The surface that this nanobody covered on its target, a DUF5615 domain-containing protein, ran from an arginine-rich helix across a hydrophobic patch of strand and loop residues to the neighbouring loops. Every structure and outcome here was computed rather than measured, with effects on binding inferred from predicted complexes and how their interfaces scored.

Target sequence: MKLFLDAHISARRIASALRKHGHDVRSADEERALDGWTDERLLELATAEGRIMVTFNARDFARIVRTWADTGRSHSGCLIFVGIRHDEFALIIRRLHDTLALRPDPESWLDAVLLVGRSAP

Starting nanobody: QVQLQESGGGLVQPGGSLRLSCAASGDLSRIDAVGWYRQAPGHQRELVAVKVSDDLALYTESVKGRFTISRDNARKMVYLQMNSLKPEDTAVYYCNAQKQRPGGSRYDFDDYWGQGTQVTVSS

Modelled complex:
Amino acid sequence: MKLFLDAHISARRIASALRKHGHDVRSADEERALDGWTDERLLELATAEGRIMVTFNARDFARIVRTWADTGRSHSGCLIFVGIRHDEFALIIRRLHDTLALRPDPESWLDAVLLVGRSAP
Amino acid sequence: QVQLQESGGGLVQPGGSLRLSCAASGDLSRIDAVGWYRQAPGHQRELVAVKVSDDLALYTESVKGRFTISRDNARKMVYLQMNSLKPEDTAVYYCNAQKQRPGGSRYDFDDYWGQGTQVTVSS
């Protein structure tokens, strides 16, 4: 899958692991040129490259995607973590892997907004 | 620190409605988000809905358009209105609150859980 990870997602811990699983990952954490970009500009960039946006920032991205839907703008998918702390690396990797495996068709992600929460055993 | 108590579960027929309530008490400072999770027999606990601000709520795809999360800050209550219930909605429903740690970001929080309330959708 083609992914765009926002800056709060560790490139060293998360992006590297996703690439080992064969995902095409672009990470804002690896790109100083993206420092100071708004969340909306990041979503525009991800969409231009056909990448699913992956973020912890539910408040800002949910507001952006609602506005885009209201104004007829499309995105390539947005995956929002809820109830998972940013330093829970193994859980983040597992939840991403499981979610992407269940929805492997990139076209099914068009304008999709998926919430990924903690699964308790 | 934070205590949550759910109520309002029960047995309902397919197509029916229920309203779940969650009473919050204790130190409610820095509660950043409130939500509902559910756990069906043989399944892991899953997110149902989260309210991240007064005007912004997010739902899992299977409940979108049928369920509504709301919050009454004055009464310290969180609600889940469940309409058009289906047998696959049968689960124990848990209230959740995310409390931001002192000096941390909203990504640096502790979870608090209620004990759960059973919802059964069966004829």

Residues are numbered sequentially along each chain, with no antibody scheme. At the outset, the binder's CDR2 lay against the helix carrying target R59, A62, R63 and R66, and joined framework L47 in covering target V82 and L115. CDR3 followed the target loop from G83 to H86. Each mutation was made in the best design so far, called the parent sequence.

F109M, in CDR3, scored far below the parent sequence. The phenylalanine had rested against target G83, I84 and R85, and with methionine the nanobody could not be placed reliably. Methionine is hydrophobic too, but its flexible chain probably could not replace a flat, rigid ring against that loop.

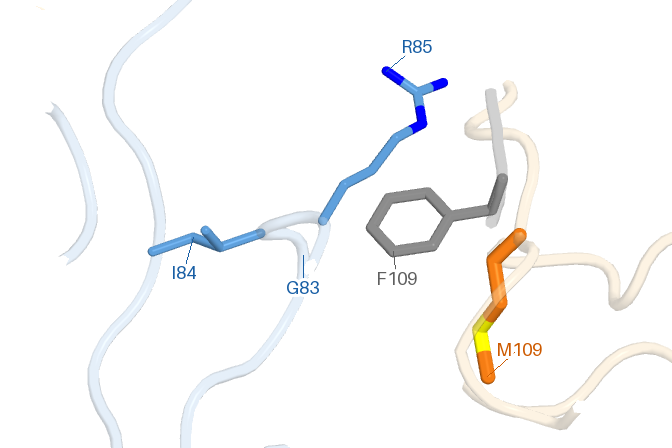
F109M beside target G83, I84 and R85, with the old side chain in gray, the new one in orange and target residues in blue. Each close-up shows one of several predicted models, with close polar atoms joined by dashes; the text goes by what most predictions agree on, which may be fewer bonds.

With Q98V, also in CDR3, the modelled interaction became much weaker. The glutamine had only grazed target G83, yet the valine variant had no dependable binding mode. So slight a contact did not explain the loss, though the glutamine may have helped to shape CDR3.

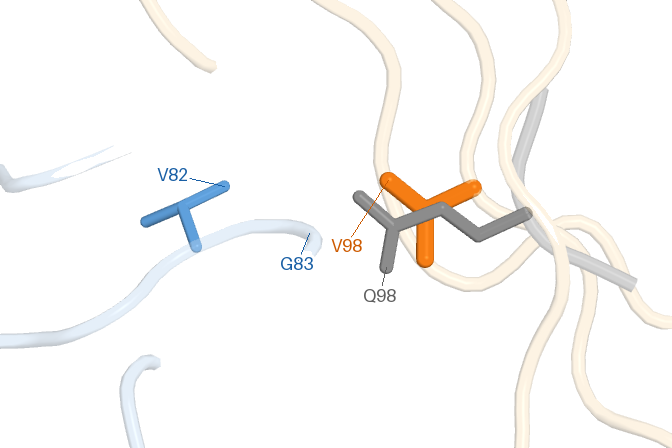
Q98V near target V82 and G83.

The CDR2 variant L56W was expected to be a much weaker binder. Leucine had sat against R59 and A62 on the target helix, whereas tryptophan left the arrangement of the complex uncertain. The indole was plausibly too large to lie so close to the helix.

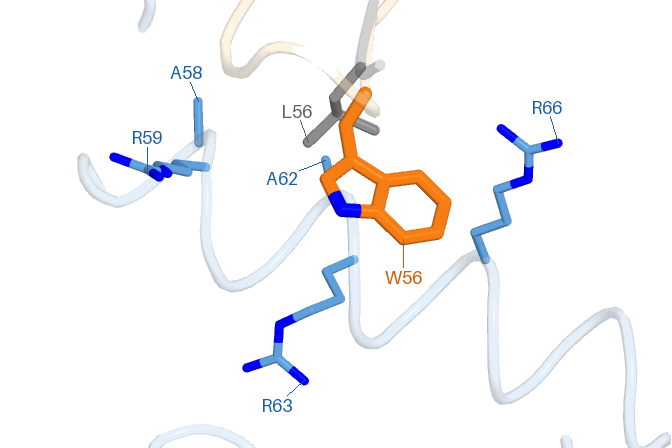
L56W with target A58, R59, A62, R63 and R66.

Y59H, further along CDR2, scored about level with the parent sequence and was not kept. Tyrosine and histidine both just brushed target L115, so a smaller, more polar ring seemed to serve equally well at this margin of the interface.

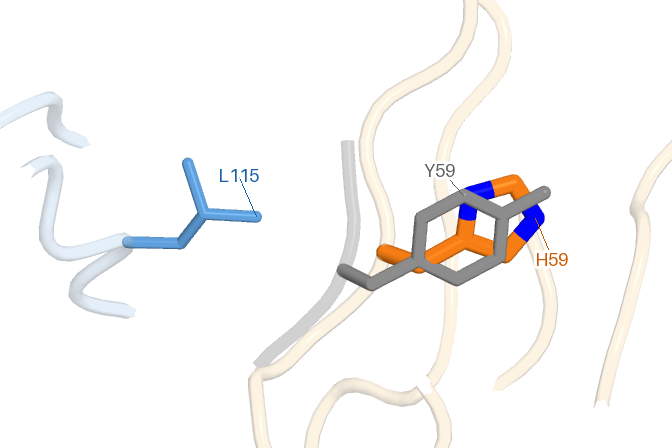
Y59H next to target L115.

F109L made the modelled interaction far weaker. In place of the ring's contacts with target G83, I84 and R85, there was no convincing fit. Leucine had now fared like methionine, suggesting that hydrophobicity alone was not enough for this loop.

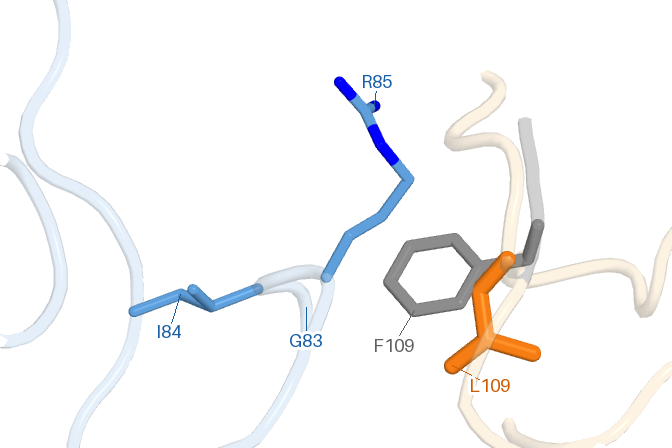
F109L alongside target G83, I84 and R85.

Placing an acid in CDR2 with V52E gave a variant that scored far below the parent sequence. Valine had leaned on target R59 and shared a backbone hydrogen bond with it, but the glutamate variant found no well-defined position. Although an acid beside an arginine looks attractive, this site probably needed compact nonpolar packing, and burying a carboxylate is costly.

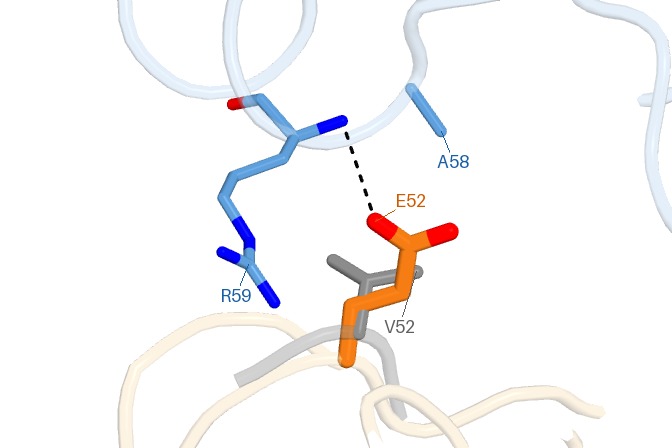
V52E beside target A58 and R59.

L58S, in CDR2, was expected to bind more weakly. The leucine had bridged target A62 on the helix and L115 on the strand, and with serine the docking became uncertain. A short polar side chain presumably left that hydrophobic surface poorly covered.

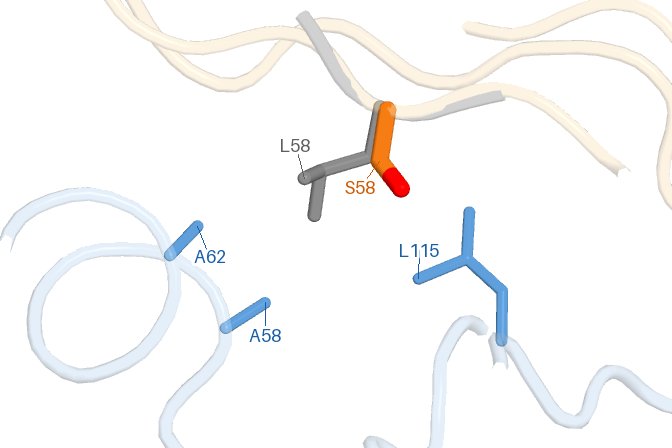
L58S, with the variant laid onto the earlier design's pose, near target A58, A62 and L115.

The modelled interaction weakened sharply with Y107T in CDR3. Tyrosine had nestled among target H8, F56, N57 and H86, with a backbone hydrogen bond to the last of these, while threonine yielded no trustworthy complex. It was probably too short to span residues drawn from such separate parts of the target chain.

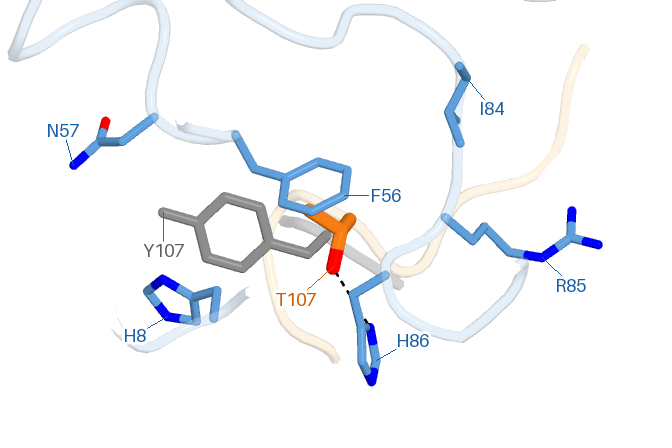
Y107T among target H8, F56, N57, I84, R85 and H86.

A33Q, in CDR1, scored above the parent sequence. Alanine had made no consistent contact, whereas glutamine reached just far enough to touch target A58 and V82. CDR2 also settled differently: binder V52 gained packing against target A58, and binder L56 gained target R66 while losing R59. The longer side chain may have filled a gap and adjusted how the nanobody sat on the helix. A33Q was carried forward.

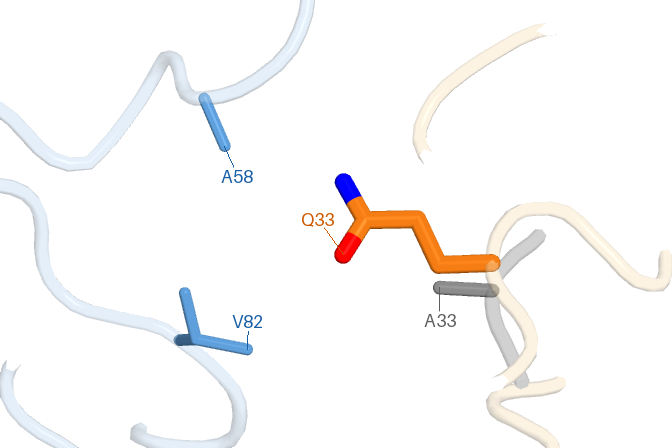
A33Q with target A58 and V82.

On that background, Y59W was expected to be a weaker binder. Tryptophan skimmed target L115 just as tyrosine had, so the contacts did not account for the decline. The larger ring may have been harder to accommodate while adding no useful packing.

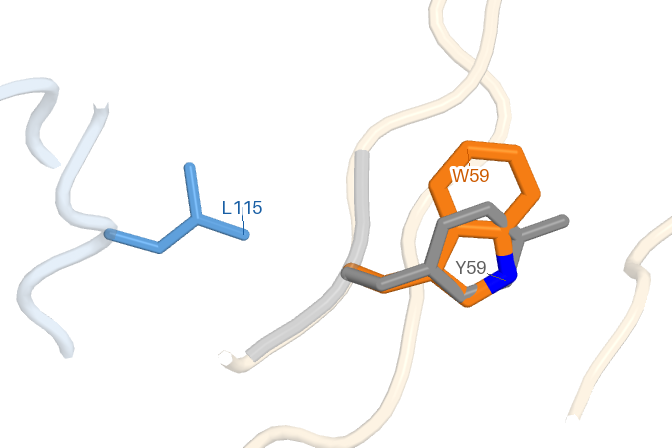
Y59W beside target L115.

With D32N in CDR1, the modelled interaction got stronger. Aspartate had formed a salt bridge with target R59, while asparagine kept no lasting contact with the target. Elsewhere, framework E46 came to rest against target P121. The local contacts did not explain the gain, but an exposed salt bridge can be worth little, and releasing it may have let the nanobody shift favorably. The parent sequence became D32N/A33Q.

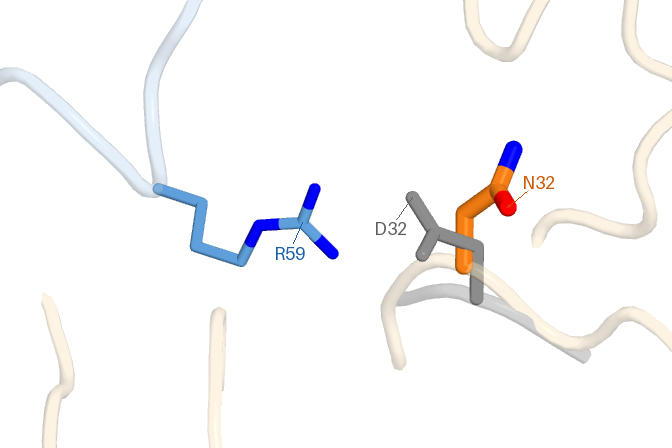
D32N near target R59.

F109P scored far below this parent sequence. Phenylalanine had lain along target G83, I84 and R85, and the proline variant could not be docked with any certainty. Proline both removed the aromatic face and constrained the backbone, either of which could have spoiled the fit of CDR3.

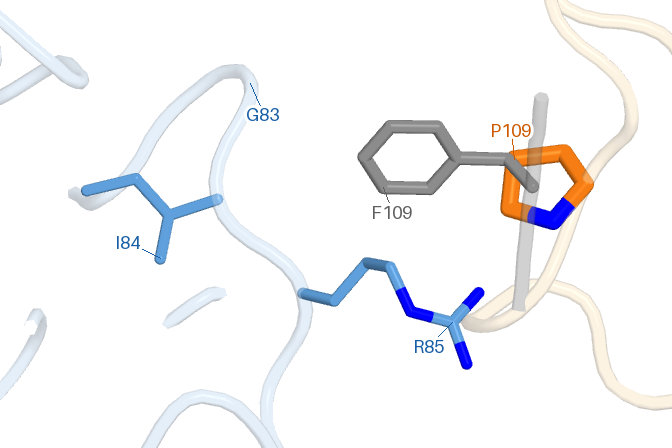
F109P with target G83, I84 and R85.

The modelled interaction got weaker with L56I. Isoleucine met the same target residues as leucine, A62, R63 and R66, so no lost partner explained the result. Branching closer to the backbone may have fitted less well, which together with the tryptophan result suggested a site sensitive to both shape and size.

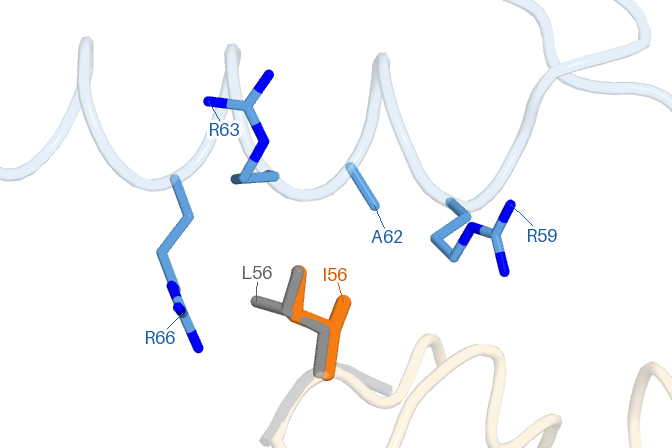
L56I against target R59, A62, R63 and R66.

Y59V scored below the parent sequence. Valine retained the glancing contact with target L115, but binder E46 lost its packing on target P121. Since histidine had been tolerated and tryptophan had not, a ring of moderate size may have helped to position this side of the nanobody.

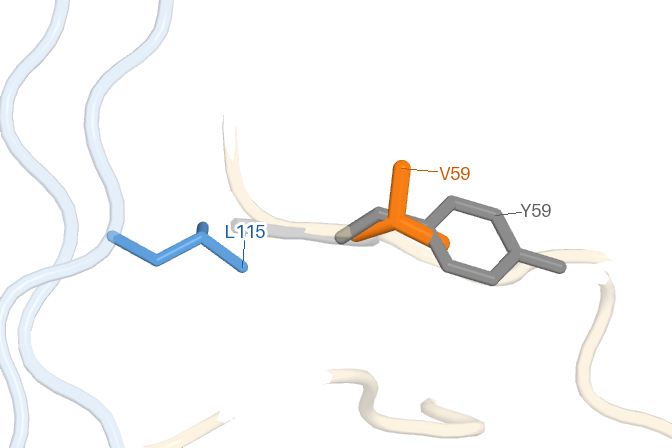
Y59V near target L115.

S53K, in CDR2, was expected to be a far weaker binder. Serine had been in marginal contact with target R59, and lysine left the binding orientation unresolved. A long, positive side chain beside an arginine-rich helix could have brought both crowding and repulsion.

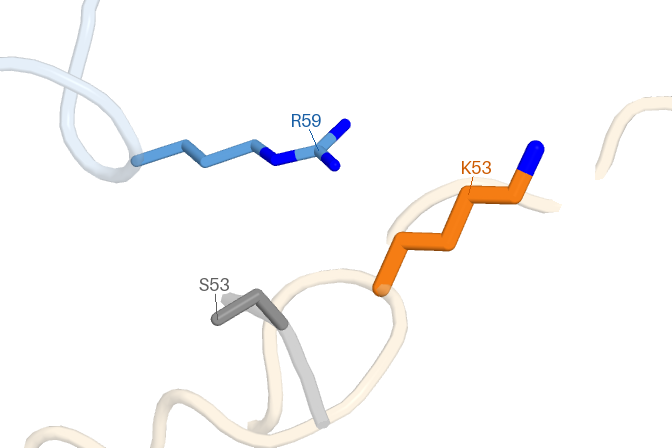
S53K next to target R59.

L58F weakened the modelled interaction. Leucine had contacted target A62 and L115, whereas phenylalanine lay against target V82, L115 and G117, with the nanobody in a different pose. The ring apparently did not fit the original space between helix and strand. Taken with serine, this pointed to a medium-sized aliphatic side chain here.

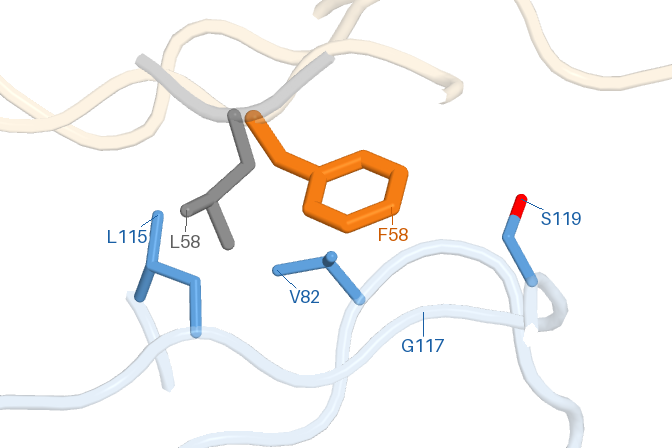
L58F, with the old binder laid onto the new pose, near target V82, L115, G117 and S119.

The CDR3 variant D111N scored above the parent sequence. Aspartate had scarcely reached target G83, but asparagine formed a hydrogen bond to its backbone. An amide can donate a hydrogen bond to a backbone carbonyl, which a carboxylate cannot, and this probably contributed. The framework contacts changed as well: binder Y37 gained packing against target G117 and R118, and binder R45 made a main-chain hydrogen bond with the backbone of target S119. In exchange, binder E46 left target P121 and binder E61 left target L114. The mutation was kept.

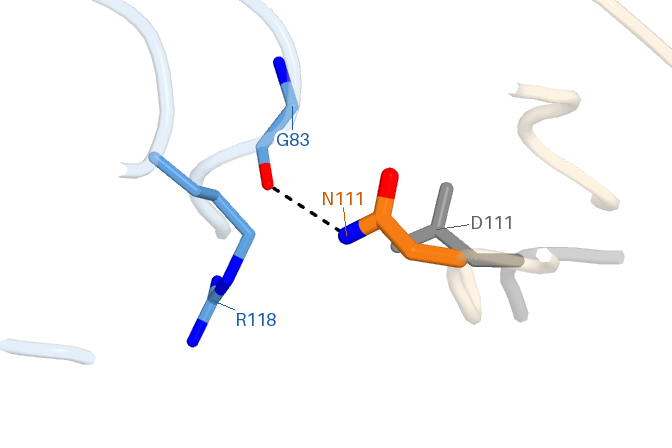
D111N with target G83 and R118.

The best design overall was D32N/A33Q/D111N, which scored far above the starting nanobody and had a confidently predicted interface.

Final sequence: QVQLQESGGGLVQPGGSLRLSCAASGDLSRINQVGWYRQAPGHQRELVAVKVSDDLALYTESVKGRFTISRDNARKMVYLQMNSLKPEDTAVYYCNAQKQRPGGSRYDFDNYWGQGTQVTVSS

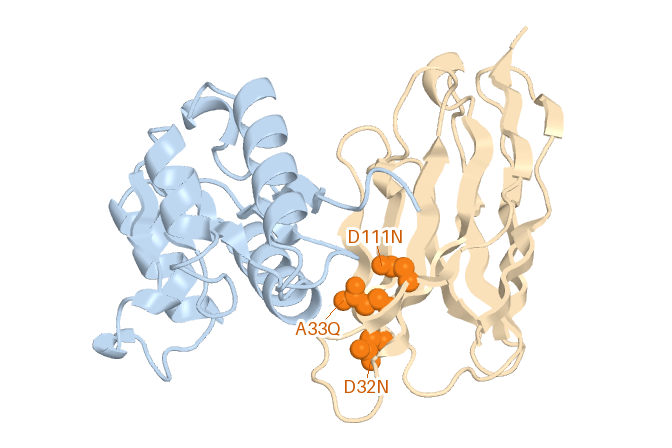
The whole final complex, with the target in pale blue, the binder in pale orange and the side chains of D32N/A33Q/D111N as orange spheres.

For a binder to this surface, the predictions favored aromatic anchors in CDR3: Y107 against target H8, F56 and H86, and F109 along target G83 to R85. In CDR2 they favored closely fitting aliphatic side chains, with V52 on target A58 and R59, L56 on target A62, R63 and R66, and L58 between target A62 and L115. Binder L47 and V50 also covered the hydrophobic patch, and binder R106 paired with target D60, although no mutation tested these positions.

Around that core, the predictions favored neutral amides: N32 in place of an acid, Q33 reaching toward target A58 and V82, and N111 bonding to the backbone of target G83. Binder position 59 did best with tyrosine or histidine. The changes to avoid, by the same predictions, were swapping the CDR3 anchors for nonaromatic residues, altering the size or branching of the CDR2 leucines, and putting glutamate at binder position 52 or lysine at 53. Despite its arginines, the modelled target helix appeared to reward close packing more than opposite charge.